Side-chain preferences of an antibody Fv against a four-helix bundle

The surface that the binder covers on its target, a four-helix bundle protein from Flavobacteriales, has two parts. A loop near the start of the chain presents aromatic and aliphatic side chains, and beside it a helical face mixes nonpolar residues with glutamates and lysines.

The target sequence, possibly one domain of the protein, is: MEVNEPNFDKIYNLEDRLVRFAGECIFFVRKLDKTFELDYYKNQLIRSSGSVALNYGEAQGSITDKDFIFKVSLAVKELKESRNSLKVIDYINEGNLEERKWLLTEVEELIAIASKMINNKK

The starting antibody Fv is: VH: EVQLVQSGAEVKKPGSSVKVSCKASGGSINNRLISWVRQAPGQGLEWMGVIFPSVDYTNYAQKFQGRVTITADESTSTAYMELSSLRSEDTAVYYCARTVPPAKPLGSWGQGTLVTVSS VL: NFMLTQPHSVSESPGKTVTISCTRSSGSIGINFVQWYQQRPGSAPTTVIYEDDKRPSGVPDRFSGSIDSSSNSASLTISGLKTEDEADYYCQSLGDDVTTVVFGGGTKLTVL

Structure prediction before any mutation:
């Protein structure tokens, strides 16, 4: 992946960021060793990070504020689960360090943003 | 390539307010963090606060809490920073800077806006 | 939040190598990415290193970044110094809240 000013000009919405996050989680876990304990966190991370993008996508089709808040709240829950899986993998020092830092930083920012969306609708 | 173009220099009296604009061209501000950073003459960079425009998420440095307001207009791709109760020590160049996913550095900087506070 | 401490100034001759340190006061330097900015007089800062050790397009490979866990510091190393490298250099990390930003105090590099 290359950092380039023109590449930042592509249209990115929050849904695209969440899809990117899930994709980067997949790339990250593909590189992890095949051990019993890692397999658990690999599967959890893929499930939770993928669920974030799906729940947020469904929230975009919400008719009511209550349904929107509910769907985004599910996305926040899955972001927090993703963060926990990443924190465990980071604690045991598995996987590429730079990728772990990126994923942990991104998930924290996404949690902050999504939580604000909930508060804005209340 | 995203370019951030800021409003022109201002001269203000103590006690007044200033509102600096930061317009993005060649890109959008909707799904980016936009930070405001100032630099007093001969001094270092000082982070003031941030906005995520699409959800109006803001976070301000403790030093400026209560005096700074950061806003954005998505339709014009423009962010704003307003600093109230100006004092002579607020004389500085004020910069806006946009993060660059996925790296999150302050990768695009505006040209800076000199705000001079004098009686 | 923590502080990032840089030397106030460093100087070195053209063609030589200089290292600018950035020491974090509390918590691990390695927990968040460190960026480095170059600022020439009268100009906005520009990024020379991001994500600890990566260079943006257009930044010469004589600029390098590193992290040293034992000293809890980041470093910017500039080899083959040129007079055009004379500038102020700032390190930056995300704060305890990842939406906040902490800058180092800045280092004036003089190329004699």
């Amino acid at each position: 992946m290359e950092v380039n000013e023109p590449n930042f000009d592509k249209i990115y919405n929050l849904e695209d960021r969440l899809v990117r996050f899930a994709g980067e989680c997949i790339f990250f876990v593909r590189k992890l060793d095949k051990t019993f304990e890692l397999d658990y966190y690999k599967n959890q991370l893929i499930r939770s990070s993928g669920s974030v993008a799906l729940n947020y996508g469904e929230a975009q089709g919400s008719i009511t504020d209550k349904d929107f808040i509910f769907k985004v709240s599910l996305a926040v829950k899955e972001l927090k689960e993703s963060r926990n899986s990443l924190k465990v993998i980071d604690y045991i020092n598995e996987g590429n360090l730079e990728e772990r830092k990126w994923l942990l930083t991104e998930v924290e920012e996404l949690i902050a943003i999504a939580s604000k969306m909930i508060n804005n609708k209340k | 390539e995203v370019q951030l173009v800021q409003s022109g220099a201002e001269v203000k009296k103590p006690g007044s307010s200033v509102k600096v604009s930061c317009k993005a061209s060649g890109g959008s501000i909707n799904n980016r963090l936009i930070s405001w950073v100032r630099q007093a003459p001969g001094q270092g960079l000082e982070w003031m606060g941030v906005i995520f425009p699409s959800v109006d998420y803001t976070n301000y440095a403790q030093k400026f809490q209560g005096r700074v307001t950061i806003t954005a207009d998505e339709s014009t791709s423009t962010a704003y920073m307003e600093l109230s109760s100006l004092r002579s020590e607020d004389t500085a160049v004020y910069y806006c800077a946009r993060t660059v996913p996925p790296a999150k550095p302050l990768g695009s900087w505006g040209q800076g806006t000199l705000v001079t506070v004098s009686s | 939040n923590f502080m990032l401490t840089q030397p106030h100034s460093v100087s070195e001759s053209p063609g030589k190598t200089v290292t600018i340190s950035c020491t974090r006061s509390s918590g691990s330097i390695g927990i968040n990415f460190v960026q480095w900015y170059q600022q020439r007089p009268g100009s906005a800062p520009t990024t020379v290193i991001y994500e600890d050790d990566k260079r943006p397009s257009g930044v010469p490979d004589r600029f390098s970044g590193s992290i040293d866990s034992s000293s809890n510091s980041a470093s910017l190393t500039i080899s083959g110094l040129k007079t055009e490298d004379e500038a102020d250099y700032y390190c930056q990390s995300l704060g305890d809240d990842v939406t906040t930003v902490v800058f180092g105090g800045g280092t004036k590099l003089t190329v004699l």

Binder residues carry H: or L: for the heavy or light chain, target residues have no prefix, and numbering is sequential along each chain. Every structure and outcome here is computed, and none is measured in a laboratory. Each step makes one or more swaps in the template, the best design so far, and is judged against it.

Step 1 combines H:R32L and H:V55A. In CDR-H1 the arginine hydrogen-bonds to the F8 backbone, while the CDR-H2 valine rests on K116 and M117 and bonds to N120 through its backbone. The variant ranks far lower. It cannot be placed reliably on the target, so contacts offer no explanation and neither swap can be singled out.

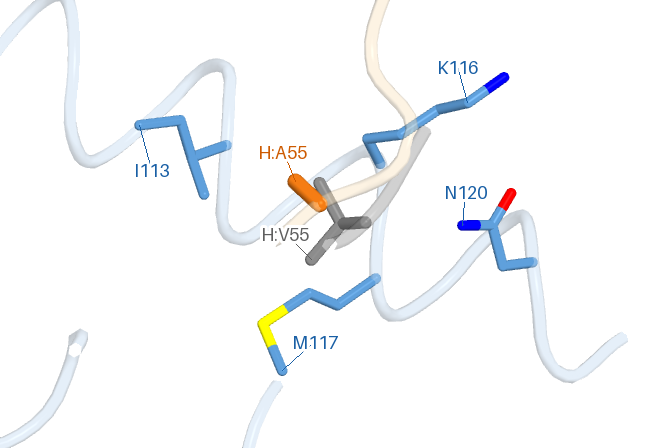
H:V55A, laid onto the template's pose, is shown near K116, M117 and N120, with the old side chain gray, the new one orange and target residues blue. The close-ups each come from a single predicted structure, whose polar contacts are dashed; the text goes by what most predictions agree on, which may be fewer bonds.

Step 2 alters CDR-L2 with L:E51L, L:K54N and L:S57V. The glutamate lies near the like-charged E98, the lysine forms a salt bridge with E98, and the serine has no stable partner. The result is a much poorer predicted binder, and its placement is uncertain. Losing the salt bridge may outweigh any relief of repulsion.

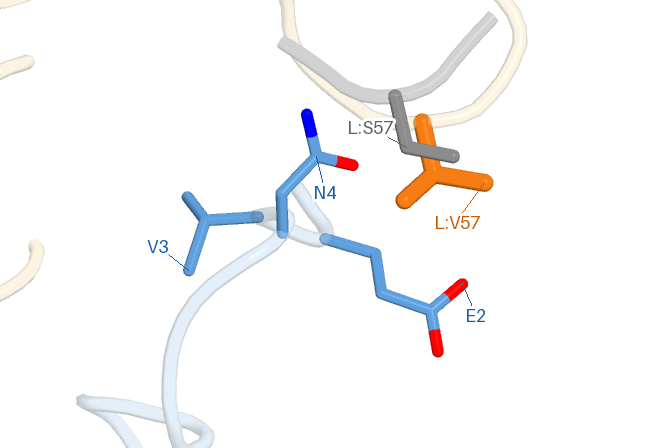
L:S57V is shown with E2, V3 and N4.

Step 3 makes H:P105T in CDR-H3, where the proline has no lasting contact with the target. The swap is computed to be favorable and enters the template. Threonine lies against F8, and H:N31 gains a backbone-to-backbone hydrogen bond with Y12, although H:V55 leaves K116 and N120. Removing the proline ring plausibly lets the binder's loop settle against F8.

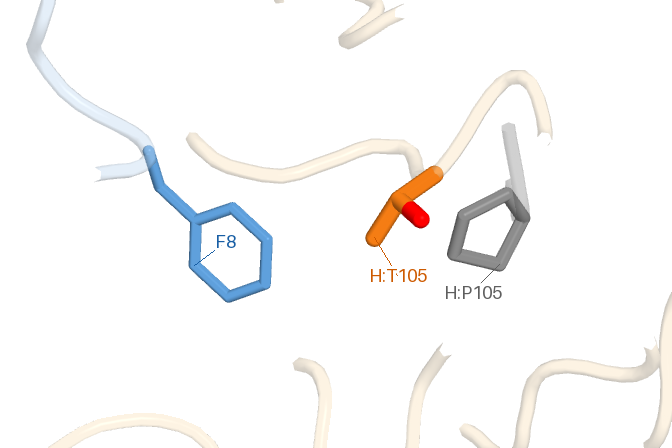
H:P105T is shown beside F8.

Step 4 brings together H:P102A, H:T105V and L:F33W. The CDR-H3 proline sits on the target's W102, T105 and E106, the threonine on F8, and the CDR-L1 phenylalanine on E98, K101 and W102. This design falls far below the template. Alanine offers only a backbone hydrogen bond to W102, valine loses F8, and tryptophan loses E98. Packing thins at all three sites, and any of them could account for the drop.

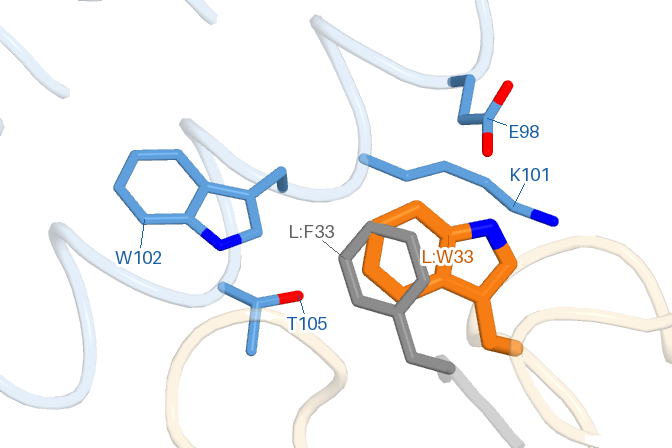
L:F33W is shown with E98, K101, W102 and T105.

Step 5 pairs H:R32W with L:D53S. The arginine now leans on I11, and the CDR-L2 aspartate lies close to E98. The pair ranks higher, and both swaps are carried forward. Tryptophan keeps the I11 contact, while serine has no steady partner. Less repulsion near E98 or a more nonpolar neighbor for I11 could explain the gain.

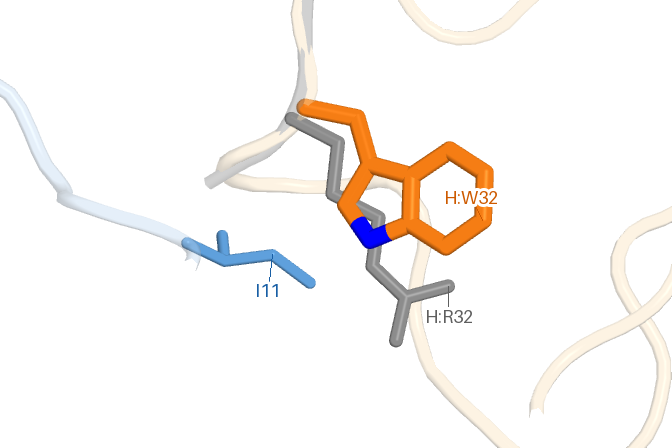
H:R32W is shown next to I11.

In step 6 the swaps are H:D56T, at a CDR-H2 residue whose backbone bonds to N120, and L:I31Y, at a CDR-L1 residue that only grazes K101. The ranking is essentially unchanged, and the template stays. Both contacts persist, probably because neither depends much on the side chain.

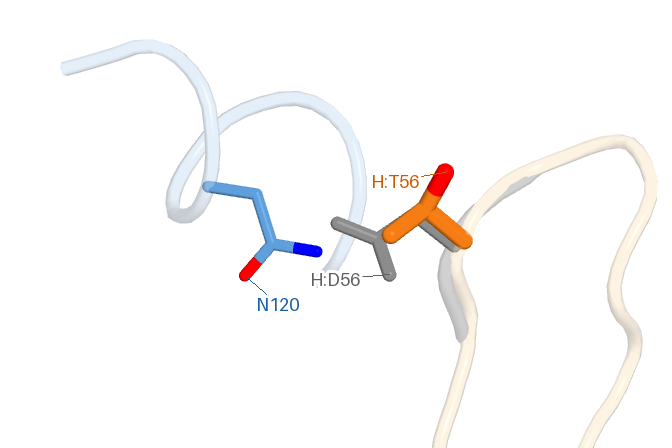
H:D56T is shown with N120.

Step 7 introduces H:R98N in CDR-H3 and L:Y50I in the framework. The arginine hydrogen-bonds to the F8 backbone, and the tyrosine packs against F8. Together the swaps are computed to be unfavorable. Asparagine preserves the hydrogen bond, but isoleucine meets P6 instead of F8. Taking an aromatic neighbor from F8 is one possible cost, and losing the arginine's reach and charge is another.

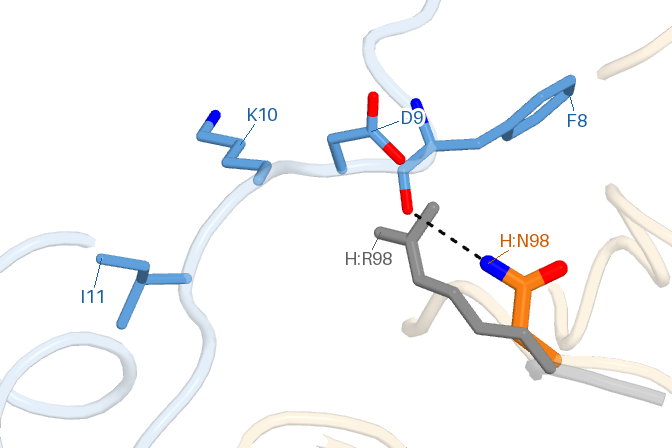
H:R98N is shown alongside F8, D9, K10 and I11.

Step 8 makes the single swap L:F33R, replacing the ring that spans E98, K101 and W102. Predicted binding is far poorer. Arginine forms a salt bridge and a hydrogen bond with E98, but it gives up W102 and brings positive charge next to K101, while L:K54 loses its own bridge to E98. The new polar contacts apparently cannot replace aromatic packing here.

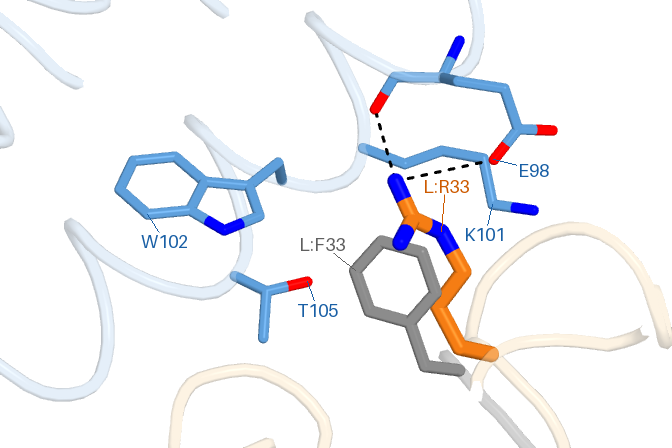
L:F33R is shown among E98, K101, W102 and T105.

Step 9 applies H:G107V to a CDR-H3 glycine in marginal contact with F8. The variant ranks level with the template and is not kept. Valine does pack against F8, so an added contact need not improve a design.

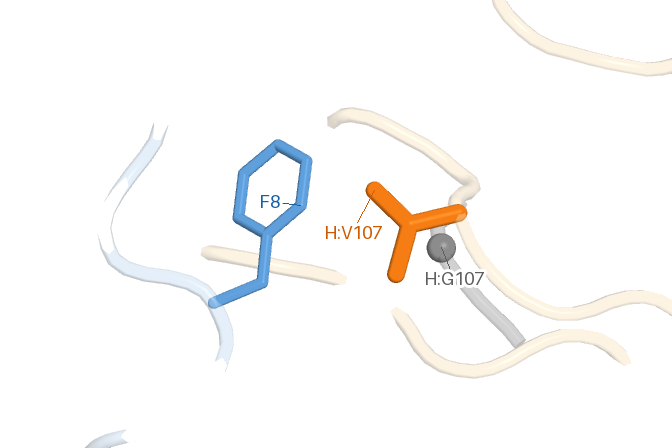
H:G107V is shown near F8.

Step 10 combines H:P102I, at the proline on the target's W102, T105 and E106, with L:D52S, at the CDR-L2 aspartate that pairs with K101. The combination is computed to be strongly unfavorable. Isoleucine retains the proline's partners, but the salt bridge to K101 disappears, as does that between L:K54 and E98. Lost charge pairing is a likely cause, though the proline's rigidity may also matter.

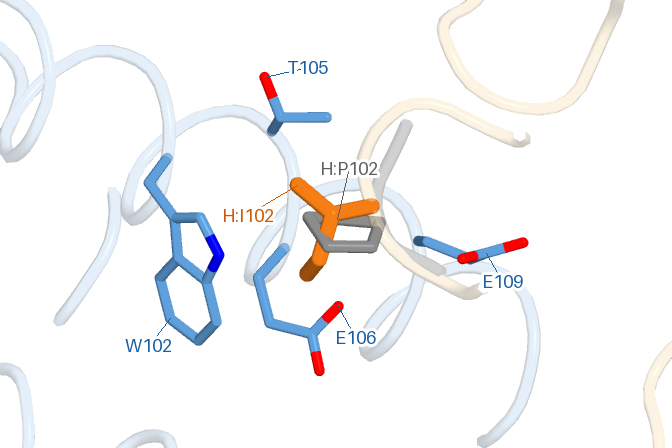
H:P102I is shown against the target's W102, T105, E106 and E109.

Step 11 makes H:V55A, H:G107V and L:I31S. The valine now touches L14 and M117, while the glycine and isoleucine merely brush F8 and K101, respectively. There is no appreciable change in rank, and the template is retained. Alanine holds L14 but not M117, H:V107 meets F8, and serine still skims K101. Fresh contacts from H:F52 to N13 and R17 may offset the loss.

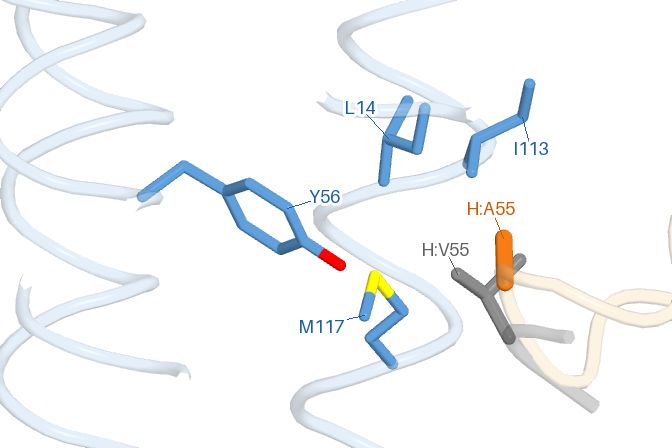
H:V55A is shown with L14, Y56, I113 and M117.

Step 12 joins H:W32L, H:G107V and L:I31D. The tryptophan rests on I11, and the other two residues make their faint contacts with F8 and K101. This variant is a better predicted binder and becomes the template. Leucine keeps I11, valine packs against F8, and H:F52 regains N13. Since H:G107V alone is neutral, the gain probably involves at least one of the other swaps. Leucine may fit I11 more neatly, or aspartate may suit the charge of K101, although it forms no salt bridge.

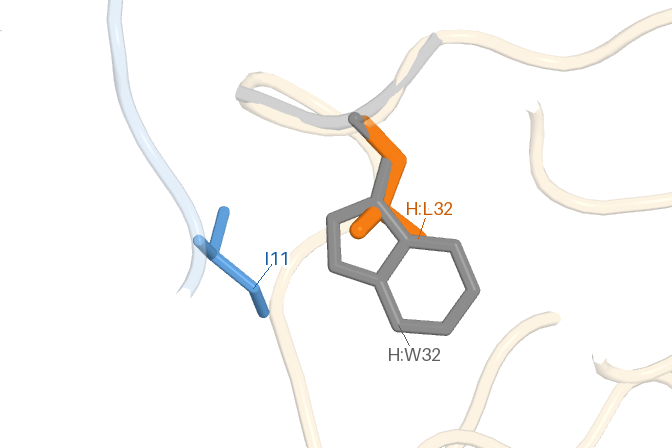
H:W32L is shown beside I11.

Step 13 comprises H:N31K, H:K104R and L:D31S. The CDR-H1 asparagine lies on N13, the CDR-H3 lysine forms a salt bridge with E109, and the aspartate just reaches K101. The design ranks lower. H:K31 contacts I11 instead of N13, arginine maintains the bridge, serine remains peripheral, and H:T105 loses F8. A looser fit to the target's loop or the missing charge near K101 may be responsible.

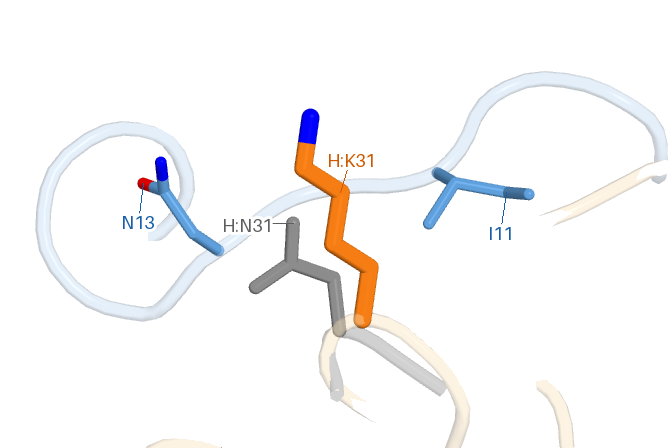
H:N31K is shown with I11 and N13.

Step 14 makes H:R98F, H:V100Q and L:L94H. The arginine bonds to the backbone of F8 and K10, the CDR-H3 valine lies against F8, and the CDR-L3 leucine scarcely meets the target's T105. These swaps yield a poorer predicted binder. Phenylalanine contacts I11 and histidine packs against T105, while glutamine stays on F8 and bonds to the backbone of N7, F8 and K10. Its hydrogen bonds may not repay the loss of the arginine's bonds and the cost of burying a polar group.

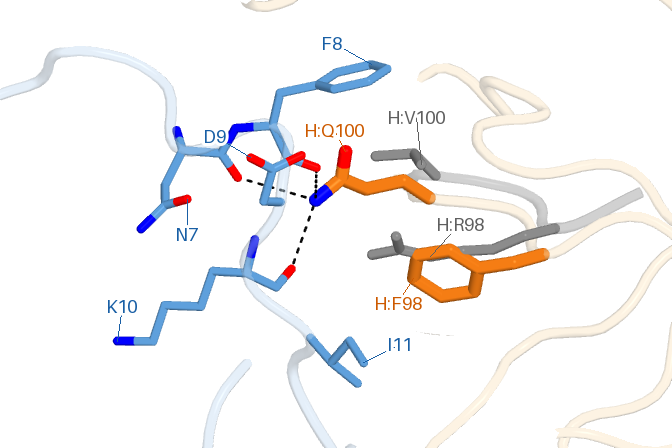
H:V100Q and H:R98F are shown along N7, F8, D9, K10 and I11.

Step 15 changes CDR-H3 through H:P101T and H:K104V, at the proline resting on R17 and the lysine paired with E109. The change is computed to be unfavorable. Threonine still meets R17, but valine hardly reaches E109, and the contacts of H:F52 with I113 and H:T105 with F8 lapse. The missing salt bridge is a plausible reason, perhaps together with an altered loop shape.

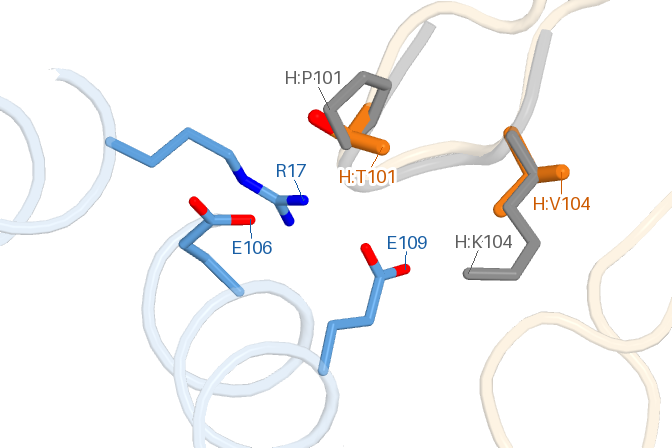
H:P101T and H:K104V are shown with R17, E106 and E109.

Step 16 makes H:Y57R in CDR-H2, where the tyrosine covers I113 and K116. The variant ranks far below the template. Arginine keeps only K116, and the binder also loses the contacts of H:L32 with I11, H:V55 with M117 and H:D56 with N120. A flat ring probably suits I113 and the hydrocarbon stem of K116 better than a flexible cation does.

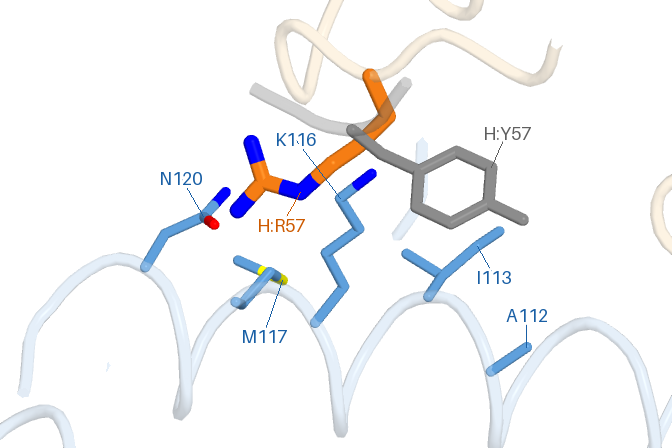
H:Y57R is shown near A112, I113, K116, M117 and N120.

The best design overall comes from step 12 and differs from the start by H:R32L, H:P105T, H:G107V, L:I31D and L:D53S. It ranks far above the start, and its interface is predicted with confidence.

Its sequence is: VH: EVQLVQSGAEVKKPGSSVKVSCKASGGSINNLLISWVRQAPGQGLEWMGVIFPSVDYTNYAQKFQGRVTITADESTSTAYMELSSLRSEDTAVYYCARTVPPAKTLVSWGQGTLVTVSS VL: NFMLTQPHSVSESPGKTVTISCTRSSGSIGDNFVQWYQQRPGSAPTTVIYEDSKRPSGVPDRFSGSIDSSSNSASLTISGLKTEDEADYYCQSLGDDVTTVVFGGGTKLTVL

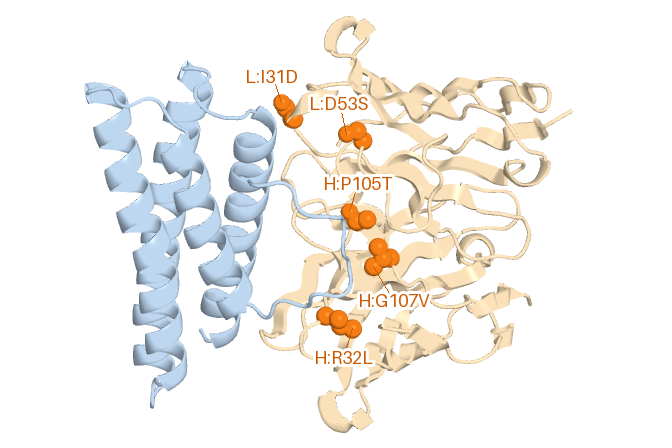
The whole complex is shown with the target pale blue, the binder pale orange and the side chains that differ from the start as orange spheres.

On the target's loop, the predictions favor surrounding F8 with H:V100, H:T105 and the aromatic L:Y50, while H:R98 hydrogen-bonds to the backbone and the nonpolar H:L32 meets I11. The threonine is the only improvement isolated by a single swap. Context also matters, since H:L32 appears both in the best design and in the much lower-ranked variant of step 1.

On the helices, the predictions favor aromatic rings, with L:F33 over K101 and W102 and H:Y57 over I113 and K116. Evidence from combined swaps also supports H:P102 on W102, the salt bridges from L:D52 to K101 and H:K104 to E109, and the neutral L:S53 in place of an acid near E98. There is more latitude at H:56, H:107 and L:31. The changes to avoid are arginine in place of either ring and, less certainly, the loss of those salt bridges or of the packing around F8.